Scientist: The target is the DUF503 domain-containing protein from a Chloroflexota bacterium.
Target sequence: MVVGTCELIFQLPENHSLKGKRQVSRSIVQQIRNRFNVSVAEVAALDRWQILSIGVTCATNDSRHANEVMSKVVDFAEDHNGGAVLHQHHIEILST
Starting antibody, heavy and light chains, each numbered straight through: VH: QVQLVQSGAEMKKPGSSVKVSCKASGGTSNYFVVDWVRQAPGQGLEWMGGILYIIDLAKYAEKFQGRLTITADRATNTAYMELSSLRFEDTAIYYCARADLPSISGSPGFYWGQGTLVTVSS VL: DIVMTQSPLSLPVTPGEPASISCRSNQSLQYNPGRNYLNWYLQRPGQSPQVLIYFASNRYPGVPDRFSGSGSGTDFTLKISRVEAEDVGVYYCMQNLENPLTFGPGTKVDIK

Co-folded model of the target and the binder:
Amino acid sequence: MVVGTCELIFQLPENHSLKGKRQVSRSIVQQIRNRFNVSVAEVAALDRWQILSIGVTCATNDSRHANEVMSKVVDFAEDHNGGAVLHQHHIEILST
Amino acid sequence: QVQLVQSGAEMKKPGSSVKVSCKASGGTSNYFVVDWVRQAPGQGLEWMGGILYIIDLAKYAEKFQGRLTITADRATNTAYMELSSLRFEDTAIYYCARADLPSISGSPGFYWGQGTLVTVSS
Amino acid sequence: DIVMTQSPLSLPVTPGEPASISCRSNQSLQYNPGRNYLNWYLQRPGQSPQVLIYFASNRYPGVPDRFSGSGSGTDFTLKISRVEAEDVGVYYCMQNLENPLTFGPGTKVDIK
């Protein structure tokens, strides 16, 4: 079994209610979940730094497929982020 | 495993400045914060400010605004704090503390330097 | 600013007995995804602080299982199931939800 993972690191605008951050996080998570057959959730927030971390995983038999899905998730997240800026991503493919 | 090593103890006069370094070794994360926390003799812990390393974004406690500067040098994996206009009440142990962003597959990392004693006396 | 308090401020203990330290914040530390942004630290005499518990209840790797954290929102507790001599020191809670980071005043745990 192959597990693909992707960490998406967003920087949020300084305009900065906790409710607003939660709304952005939920929107990004739901949009990725709707578009891709993946598991997705907020991993951590560095709220005092306006940083949002979202984790994405998929399980498959094919490492090339896992990488393609994660790369497409990254491209999607750059376009569908509710005004957050995708600052960094990290894709990792793990064989189990 | 991250280890944080701070520069050595300092003896300073009132009105001068001190610069303390915090060098990291180890670790694979590019997303982490280094906070500066001080402890006056016999007192509790006081946050001074911190820096989000990869984007060089520093934030300060209001009490230190204007006399504290926090910087980072990615080439040497070293964070710095510089406190100016030193007073007797700035006598304290100064700690750097690093927090790594939690990964999908792992726990967050939390690390402290050994501390740097800064003594302000005439 | 989020104000952190601790009770008791001094806690004399007998080795082998349980100990309990309370931490309270004046604002909820609970935030998405349901986490409580509260850490517990131990500072042994002459040493740097070390993390014991993160996100209110998660034991940091290498911390003995006699330490446990609980609580949610504004009320948190650190428990030591059986105190050992090396558990002497000052215990701090800290919130890391928002700047400025704030610590509790500390609870000094010492052997009777």
Structures and verdicts alike are computed predictions, with no experiment behind them. The first step combines heavy-chain p.Ile51Glu + p.Pro102Ile + p.Ile104Arg. What did the old residues touch?

Colleague: In CDR-H2, Ile51 only grazes the target's Trp49. In CDR-H3, Pro102 packs against Ala44, while Ile104 lies on Glu7 and Gly55 and its backbone hydrogen-bonds to Glu7. The step is predicted to destabilize the complex severely, so the starting design remains the incumbent. The model finds no reliable placement, so there are no new contacts to read. Two charged side chains replacing oily ones may be the trouble, but the changes aren't separated.

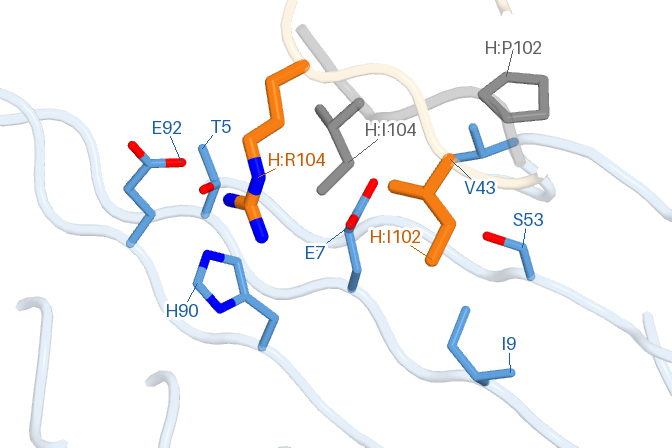
Old side chains in gray, new ones in orange and target residues in blue: heavy-chain p.Ile104Arg and p.Pro102Ile near Glu7, Ile9 and Val43, laid onto the earlier pose. The close-ups each come from a single predicted structure, whose polar contacts are dashed; the description keeps to bonds found in a majority of the models.

Scientist: Next, heavy-chain p.Leu57Thr + p.Gly106Ser. Leu57, in CDR-H2, packs on the target's Trp49; Gly106, in CDR-H3, has no steady contact.

Colleague: The predicted effect is positive, and this becomes the incumbent. Thr57 touches Trp49 only lightly, and Ser106 still contacts nothing steadily. Heavy-chain Lys59 gains a hydrogen bond to Gln50. Perhaps the smaller, more polar Thr suits this edge better, though the pair was tried together.

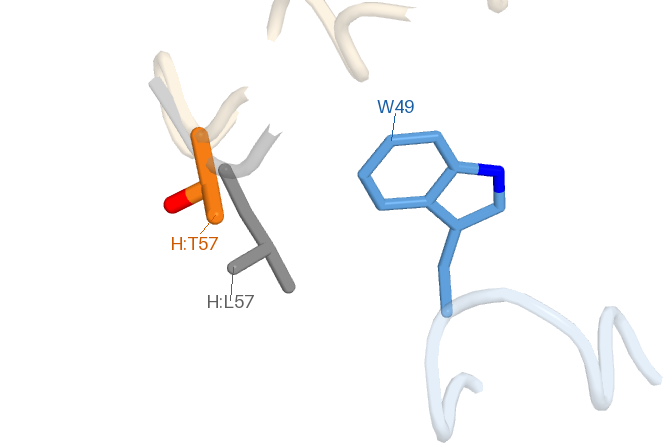
Heavy-chain p.Leu57Thr beside the target's Trp49.

Scientist: Now heavy-chain p.Leu52Phe + p.Ile55Trp + p.Ile104Glu, plus light-chain p.Tyr37Leu?

Colleague: Leu52 packs on Trp49 and Ile51, and Ile55 brushes Gln11 and His87. Ile104 has its Glu7 and Gly55 contacts, and the side chain of light-chain Tyr37, in CDR-L1, hydrogen-bonds to the backbone of Ala45. Together the changes are predicted to be damaging, and the incumbent stays. Phe52 keeps its partners and Trp55 gains packing, yet Glu104 loses steady contact and Leu37 merely grazes Asp47. A negative Glu104 near the target's Glu7 would plausibly be repelled.

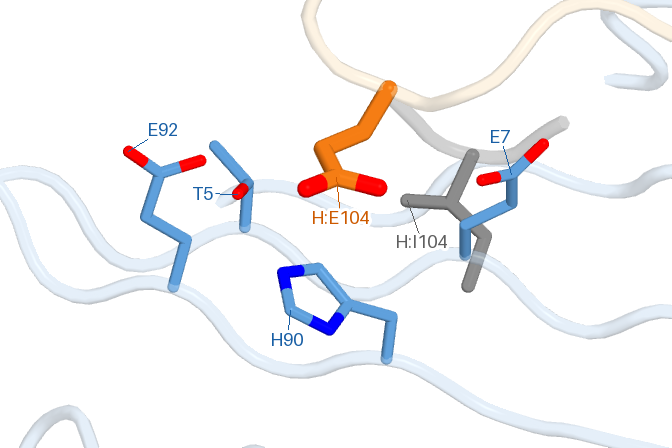
Heavy-chain p.Ile104Glu near the target's Thr5, Glu7, His90 and Glu92, with the old binder laid onto the new pose.

Scientist: What about heavy-chain p.Lys59Tyr + light-chain p.Tyr37Met?

Colleague: Lys59 is busy: a salt bridge with Glu14, hydrogen bonds to Gln50 and the backbone of Arg48, and packing on Trp49. Tyr37 still holds the backbone of Ala45. The predicted effect is negative; neither change is kept. Tyr59 hydrogen-bonds to Arg48 and packs on Gln50, Met37 packs on Leu18 and Asp47, and the whole pose shifts, with Val33 and Leu52 leaving Trp49. Losing the positive charge at 59 may contribute.

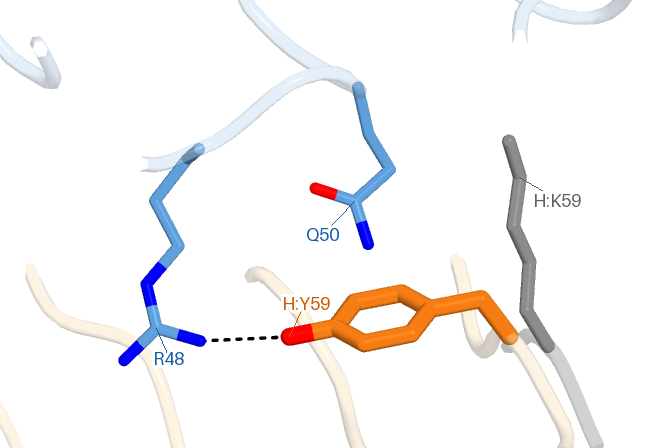
Heavy-chain p.Lys59Tyr near the target's Arg48 and Gln50, with the old binder laid onto the new pose.

Scientist: Then heavy-chain p.Tyr53Arg + p.Ile55Leu, with light-chain p.Glu98Gln. Tyr53 has no steady contact, Ile55 brushes Gln11 and His87, and Glu98, in CDR-L3, grazes Arg48.

Colleague: This step is predicted to be advantageous, and all three changes are carried forward. Leu55 now packs on Gln11, Ile51 and His87, and neighboring Ile54 settles on Ile9. Arg53 and Gln98 contact no more than their predecessors did. The fuller hydrophobic contact at 55 is the likeliest reason, though not an isolated one.

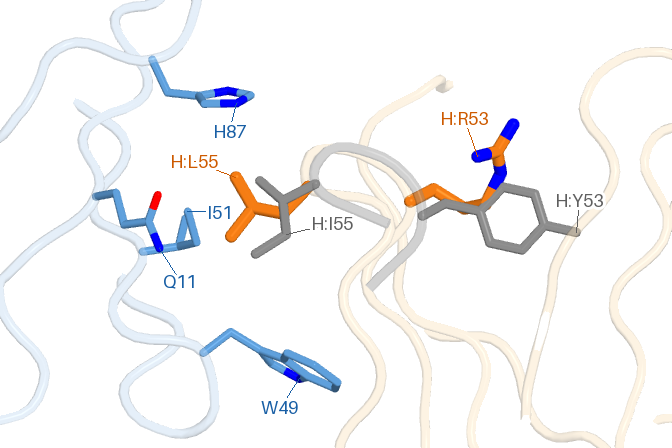
Heavy-chain p.Ile55Leu and p.Tyr53Arg around the target's Gln11, Trp49, Ile51 and His87.

Scientist: Heavy-chain p.Gly50Leu + p.Ala58Val, plus light-chain p.Asn99Glu?

Colleague: Gly50 and Ala58, both in CDR-H2, skim Trp49. Light-chain Asn99, in CDR-L3, packs on Arg48 and hydrogen-bonds to both its side chain and its backbone. The predicted effect is strongly negative, so the incumbent holds. No dependable pose emerges. Added bulk beside Trp49 could crowd the interface; Glu's charge should attract Arg48, so charge alone doesn't explain the result.

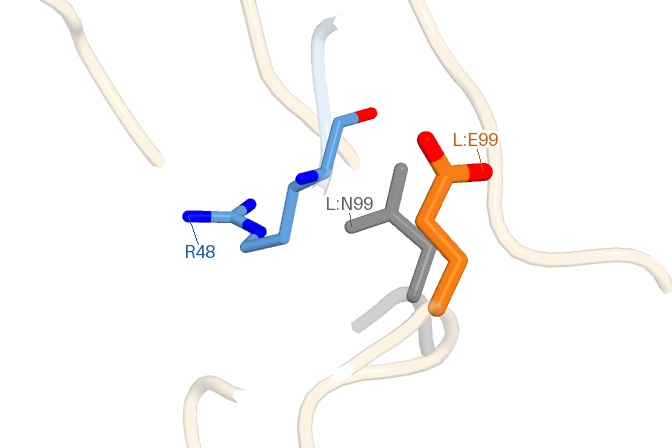
Light-chain p.Asn99Glu by the target's Arg48, laid onto the earlier pose.

Scientist: Heavy-chain p.Ile54Thr + p.Ser103Asn + p.Ile104Leu. What is at stake?

Colleague: Ile54 packs on Ile9, Ser103 grazes Glu7 and Val43, and Ile104 has its Glu7 and Gly55 contacts. The trio is predicted to be highly damaging, and the incumbent is unchanged. With no trustworthy pose, the contacts can't explain why. Thr54 is more polar than Ile, a poorer match for Ile9, while Leu104 stays hydrophobic and is a weaker suspect.

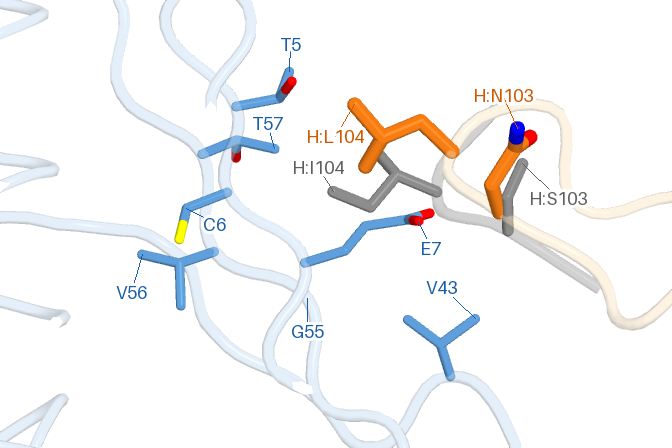
Heavy-chain p.Ile104Leu and p.Ser103Asn near the target's Glu7, Val43, Gly55 and Thr57, laid onto the earlier pose.

Scientist: Heavy-chain p.Val33Ala + p.Leu52Arg, with light-chain p.Tyr37Asn. Val33, in CDR-H1, packs on Trp49; Leu52 covers Trp49 and Ile51; Tyr37 bonds to the backbone of Ala45.

Colleague: A large predicted destabilization, so none of it is kept. The placement is again unreliable. A charged Arg where Leu52 met Trp49 and Ile51 is a plausible cause, but the other two changes could share the blame.

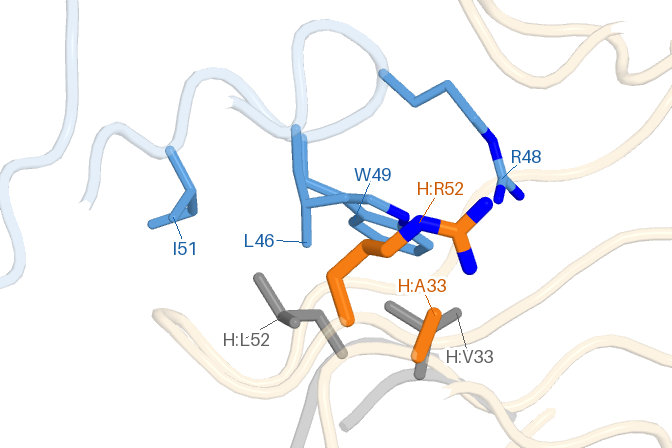
Heavy-chain p.Leu52Arg and p.Val33Ala near the target's Leu46, Arg48, Trp49 and Ile51, laid onto the earlier pose.

Scientist: And heavy-chain p.Leu55Met + p.Ser103Phe, with light-chain p.Asn99Glu once more?

Colleague: Leu55 packs on Gln11, Ile51 and His87; Ser103 skims Glu7 and Val43; Asn99 grips Arg48. The combination is predicted to be severely damaging, and the incumbent survives. No firm pose is available. Phe is far larger than Ser, so crowding at 103 is possible, but Asn99Glu again arrives in company and can't be judged alone.

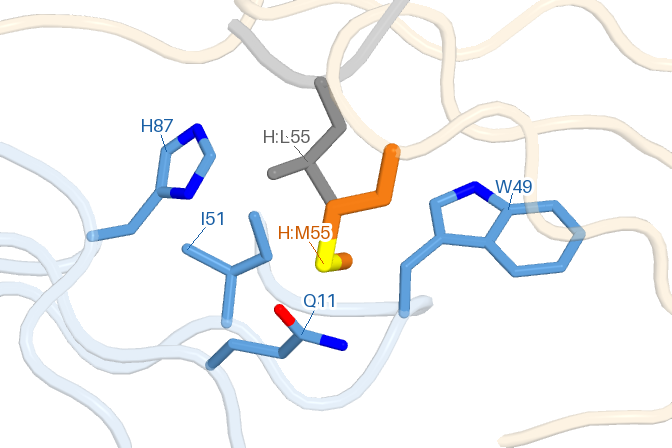
Heavy-chain p.Leu55Met near the target's Gln11, Trp49, Ile51 and His87.

Scientist: Heavy-chain p.Leu52Ile + p.Ile54Tyr, plus light-chain p.Leu97Ile + p.Leu101Ala?

Colleague: Leu52 sits on Trp49 and Ile51, and Ile54 on Ile9. In CDR-L3, Leu97 grazes Asp47 and Arg48, while Leu101 packs on Arg48. The predicted effect is heavily negative, and the incumbent stands. The pose is too uncertain to read. Ala101 offers much less surface to Arg48, one possible reason among four changes.

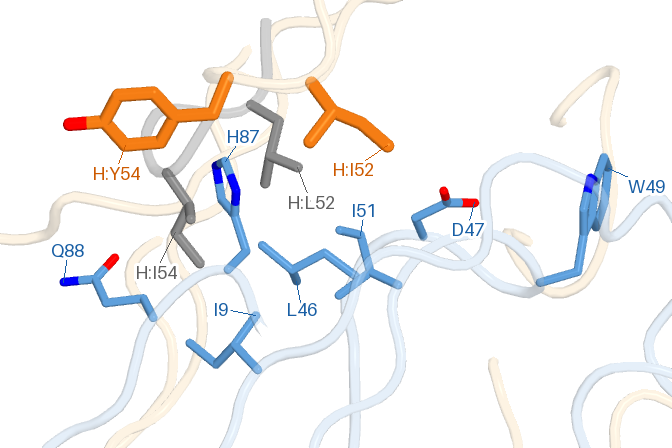
Heavy-chain p.Leu52Ile and p.Ile54Tyr near the target's Ile9, Trp49, Ile51, His87 and Gln88.

Scientist: Heavy-chain p.Lys59Arg + p.Ile104Asn. Lys59 hydrogen-bonds to Gln50 and the backbone of Arg48 and packs on Trp49; Ile104 keeps its Glu7 and Gly55 contacts.

Colleague: Predicted to be very damaging; both changes are dropped. No settled pose exists to compare. Arg59 preserves the positive charge, so polar Asn104 replacing a hydrophobic residue looks the likelier problem, though that isn't proven.

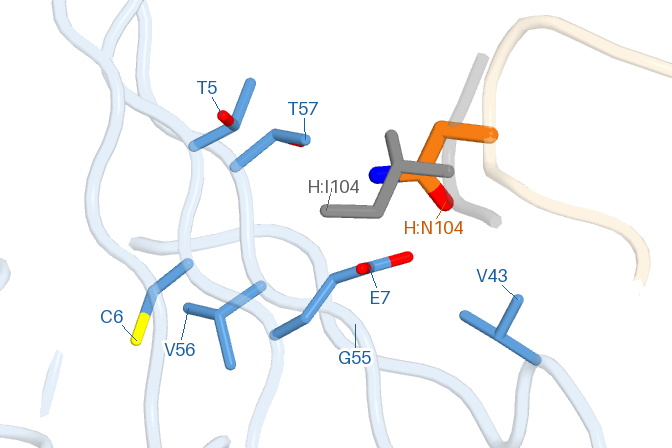
Heavy-chain p.Ile104Asn near the target's Cys6, Glu7, Val43, Gly55 and Thr57.

Scientist: Heavy-chain p.Ile54Val + p.Leu55Ile and light-chain p.Tyr37Ile look conservative on the heavy chain. Ile54 packs on Ile9, Leu55 on Gln11, Ile51 and His87, and Tyr37 bonds to the backbone of Ala45.

Colleague: Even so, the complex is predicted to be strongly destabilized, and the incumbent remains. Val54 only skims His87 and Gln88, Ile55 loses Gln11, and Ile37 packs on Ala45 without the hydrogen bond. Lys59 also loses the backbone of Arg48. New light-chain hydrogen bonds, from Gln30's backbone to Arg22 and from Asn96 to Arg48, don't compensate. Val's smaller side chain may be part of it.

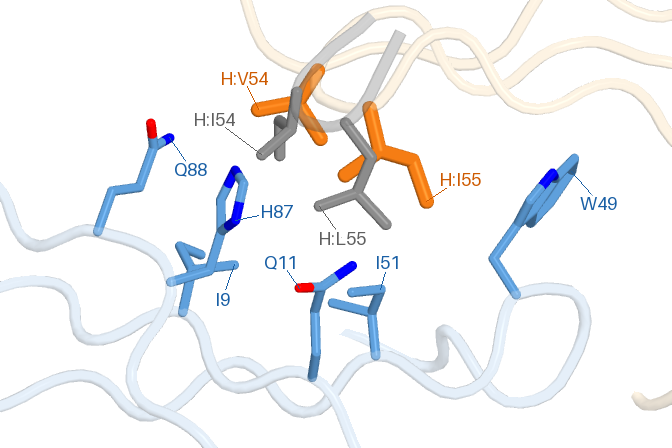
Heavy-chain p.Leu55Ile and p.Ile54Val near the target's Ile9, Gln11, Ile51, His87 and Gln88.

Scientist: Heavy-chain p.Tyr31Asn, with light-chain p.Gln30Leu + p.Leu101Val?

Colleague: Tyr31, in CDR-H1, packs on Ile9; Gln30, in CDR-L1, brushes Leu18; Leu101 packs on Arg48. The predicted effect is positive, making this the new incumbent. Asn31 barely meets Ile9 and Leu30 has no steady contact, but Val101 still packs on Arg48. Elsewhere, Leu52 reaches Leu46, Leu55 reaches Trp49, and Ile54's backbone hydrogen-bonds to His87. Perhaps the smaller Asn31 lets CDR-H2 settle closer.

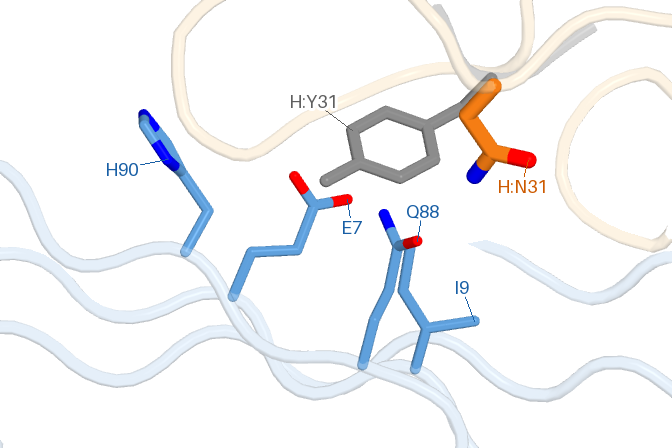
Heavy-chain p.Tyr31Asn near the target's Glu7, Ile9, Gln88 and His90.

Scientist: Heavy-chain p.Ala99Leu + p.Ile104Leu, plus light-chain p.Asn32Asp + p.Gly34Asn?

Colleague: Ala99 and Gly34 have no steady contacts. Ile104 packs on Cys6, Glu7 and Gly55; Asn32, in CDR-L1, hydrogen-bonds to Arg22 and packs on Arg22 and Glu42. The set is predicted to stabilize the complex and is carried forward. Leu104 packs on Glu7, Val43, Gly55 and Thr57, with its backbone hydrogen-bonded to Glu7. Light-chain Arg35 gains a salt bridge with Glu42, though Asp32 puts a like charge near that same residue and some light-chain packing disappears. Broader hydrophobic contact at 104 is a reasonable explanation.

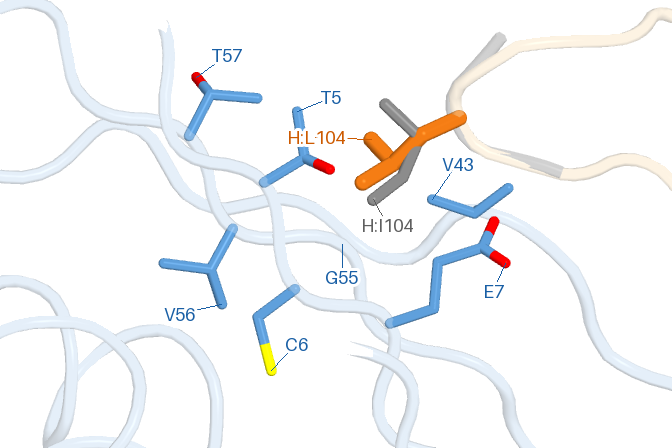
Heavy-chain p.Ile104Leu near the target's Cys6, Glu7, Val43, Gly55 and Thr57.

Scientist: Heavy-chain p.Asn31Val + p.Phe32His, with light-chain p.Tyr37Met + p.Val101Leu. Asn31 grazes Ile9, Phe32 has no steady contact, Tyr37 bonds to the backbone of Ala45, and Val101 packs on Arg48.

Colleague: Predicted to be extremely damaging; the incumbent is retained. Val31 and His32 lack steady contacts, Met37 packs on Ala45 but loses the hydrogen bond, and Leu101 still packs on Arg48. Leu55 and the backbone of Thr57 lose Trp49, while Asp100 gains a salt bridge with Arg48. The lost polar contact at 37 may matter, but the contacts don't fully account for so large a drop.

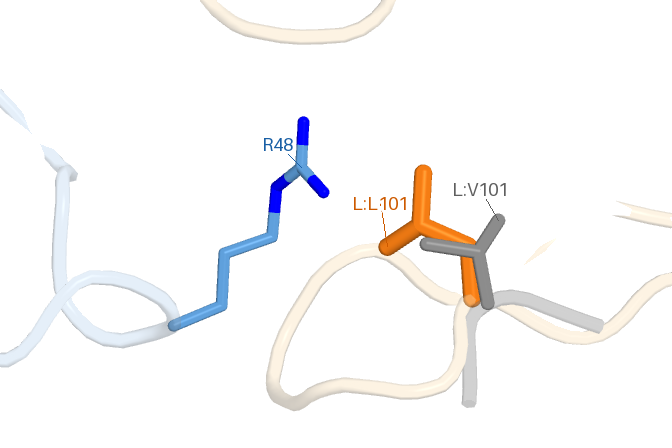
Light-chain p.Val101Leu by the target's Arg48.

Scientist: Which design leads overall?

Colleague: The one carrying Leu104 and Asp32, predicted to be far better than the start.
Final heavy and light chains: VH: QVQLVQSGAEMKKPGSSVKVSCKASGGTSNNFVVDWVRQAPGQGLEWMGGILRILDTAKYAEKFQGRLTITADRATNTAYMELSSLRFEDTAIYYCARLDLPSLSSSPGFYWGQGTLVTVSS VL: DIVMTQSPLSLPVTPGEPASISCRSNQSLLYDPNRNYLNWYLQRPGQSPQVLIYFASNRYPGVPDRFSGSGSGTDFTLKISRVEAEDVGVYYCMQNLQNPVTFGPGTKVDIK

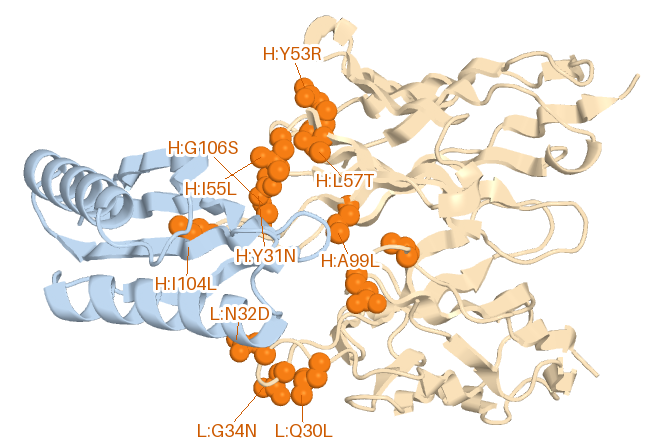
The whole final complex, target in pale blue and binder in pale orange, with side chains that differ from the start as orange spheres.

Scientist: So what does this target want from a binder?

Colleague: The predictions favor a hydrophobic heavy-chain center. Leu52 and Leu55 cover Trp49 and Ile51, with Ile54 on Ile9 and His87. Every replacement tried for Leu52, Ile54 or Leu55 sits in a losing step, even the conservative ones, always alongside other changes. Position 104 favors an aliphatic side chain: Arg, Glu and Asn all appear in losing steps, while Leu appears in one losing and one winning step, so its company matters.

Around Arg48, the predictions favor keeping heavy-chain Asp35 for its salt bridge, though it was never varied, and light-chain Asn99. Heavy-chain Lys59 is best left alone, since neither Tyr nor Arg helped in combination. Light-chain Tyr37 deserves the same care: Leu, Met, Asn and Ile all came with losses. Light-chain 101 favors a medium-sized aliphatic residue, Val or Leu, over Ala, with the choice between them unsettled.

At the edges, smaller polar residues, Thr57 and Asn31 on the heavy chain, came with gains. What to avoid, tentatively, is charge in the hydrophobic center and extra bulk at heavy-chain 50, 58 or 103. Asp32 beside Glu42 is a feature to question, not copy: it came with a winning set, but nothing shows that it helped.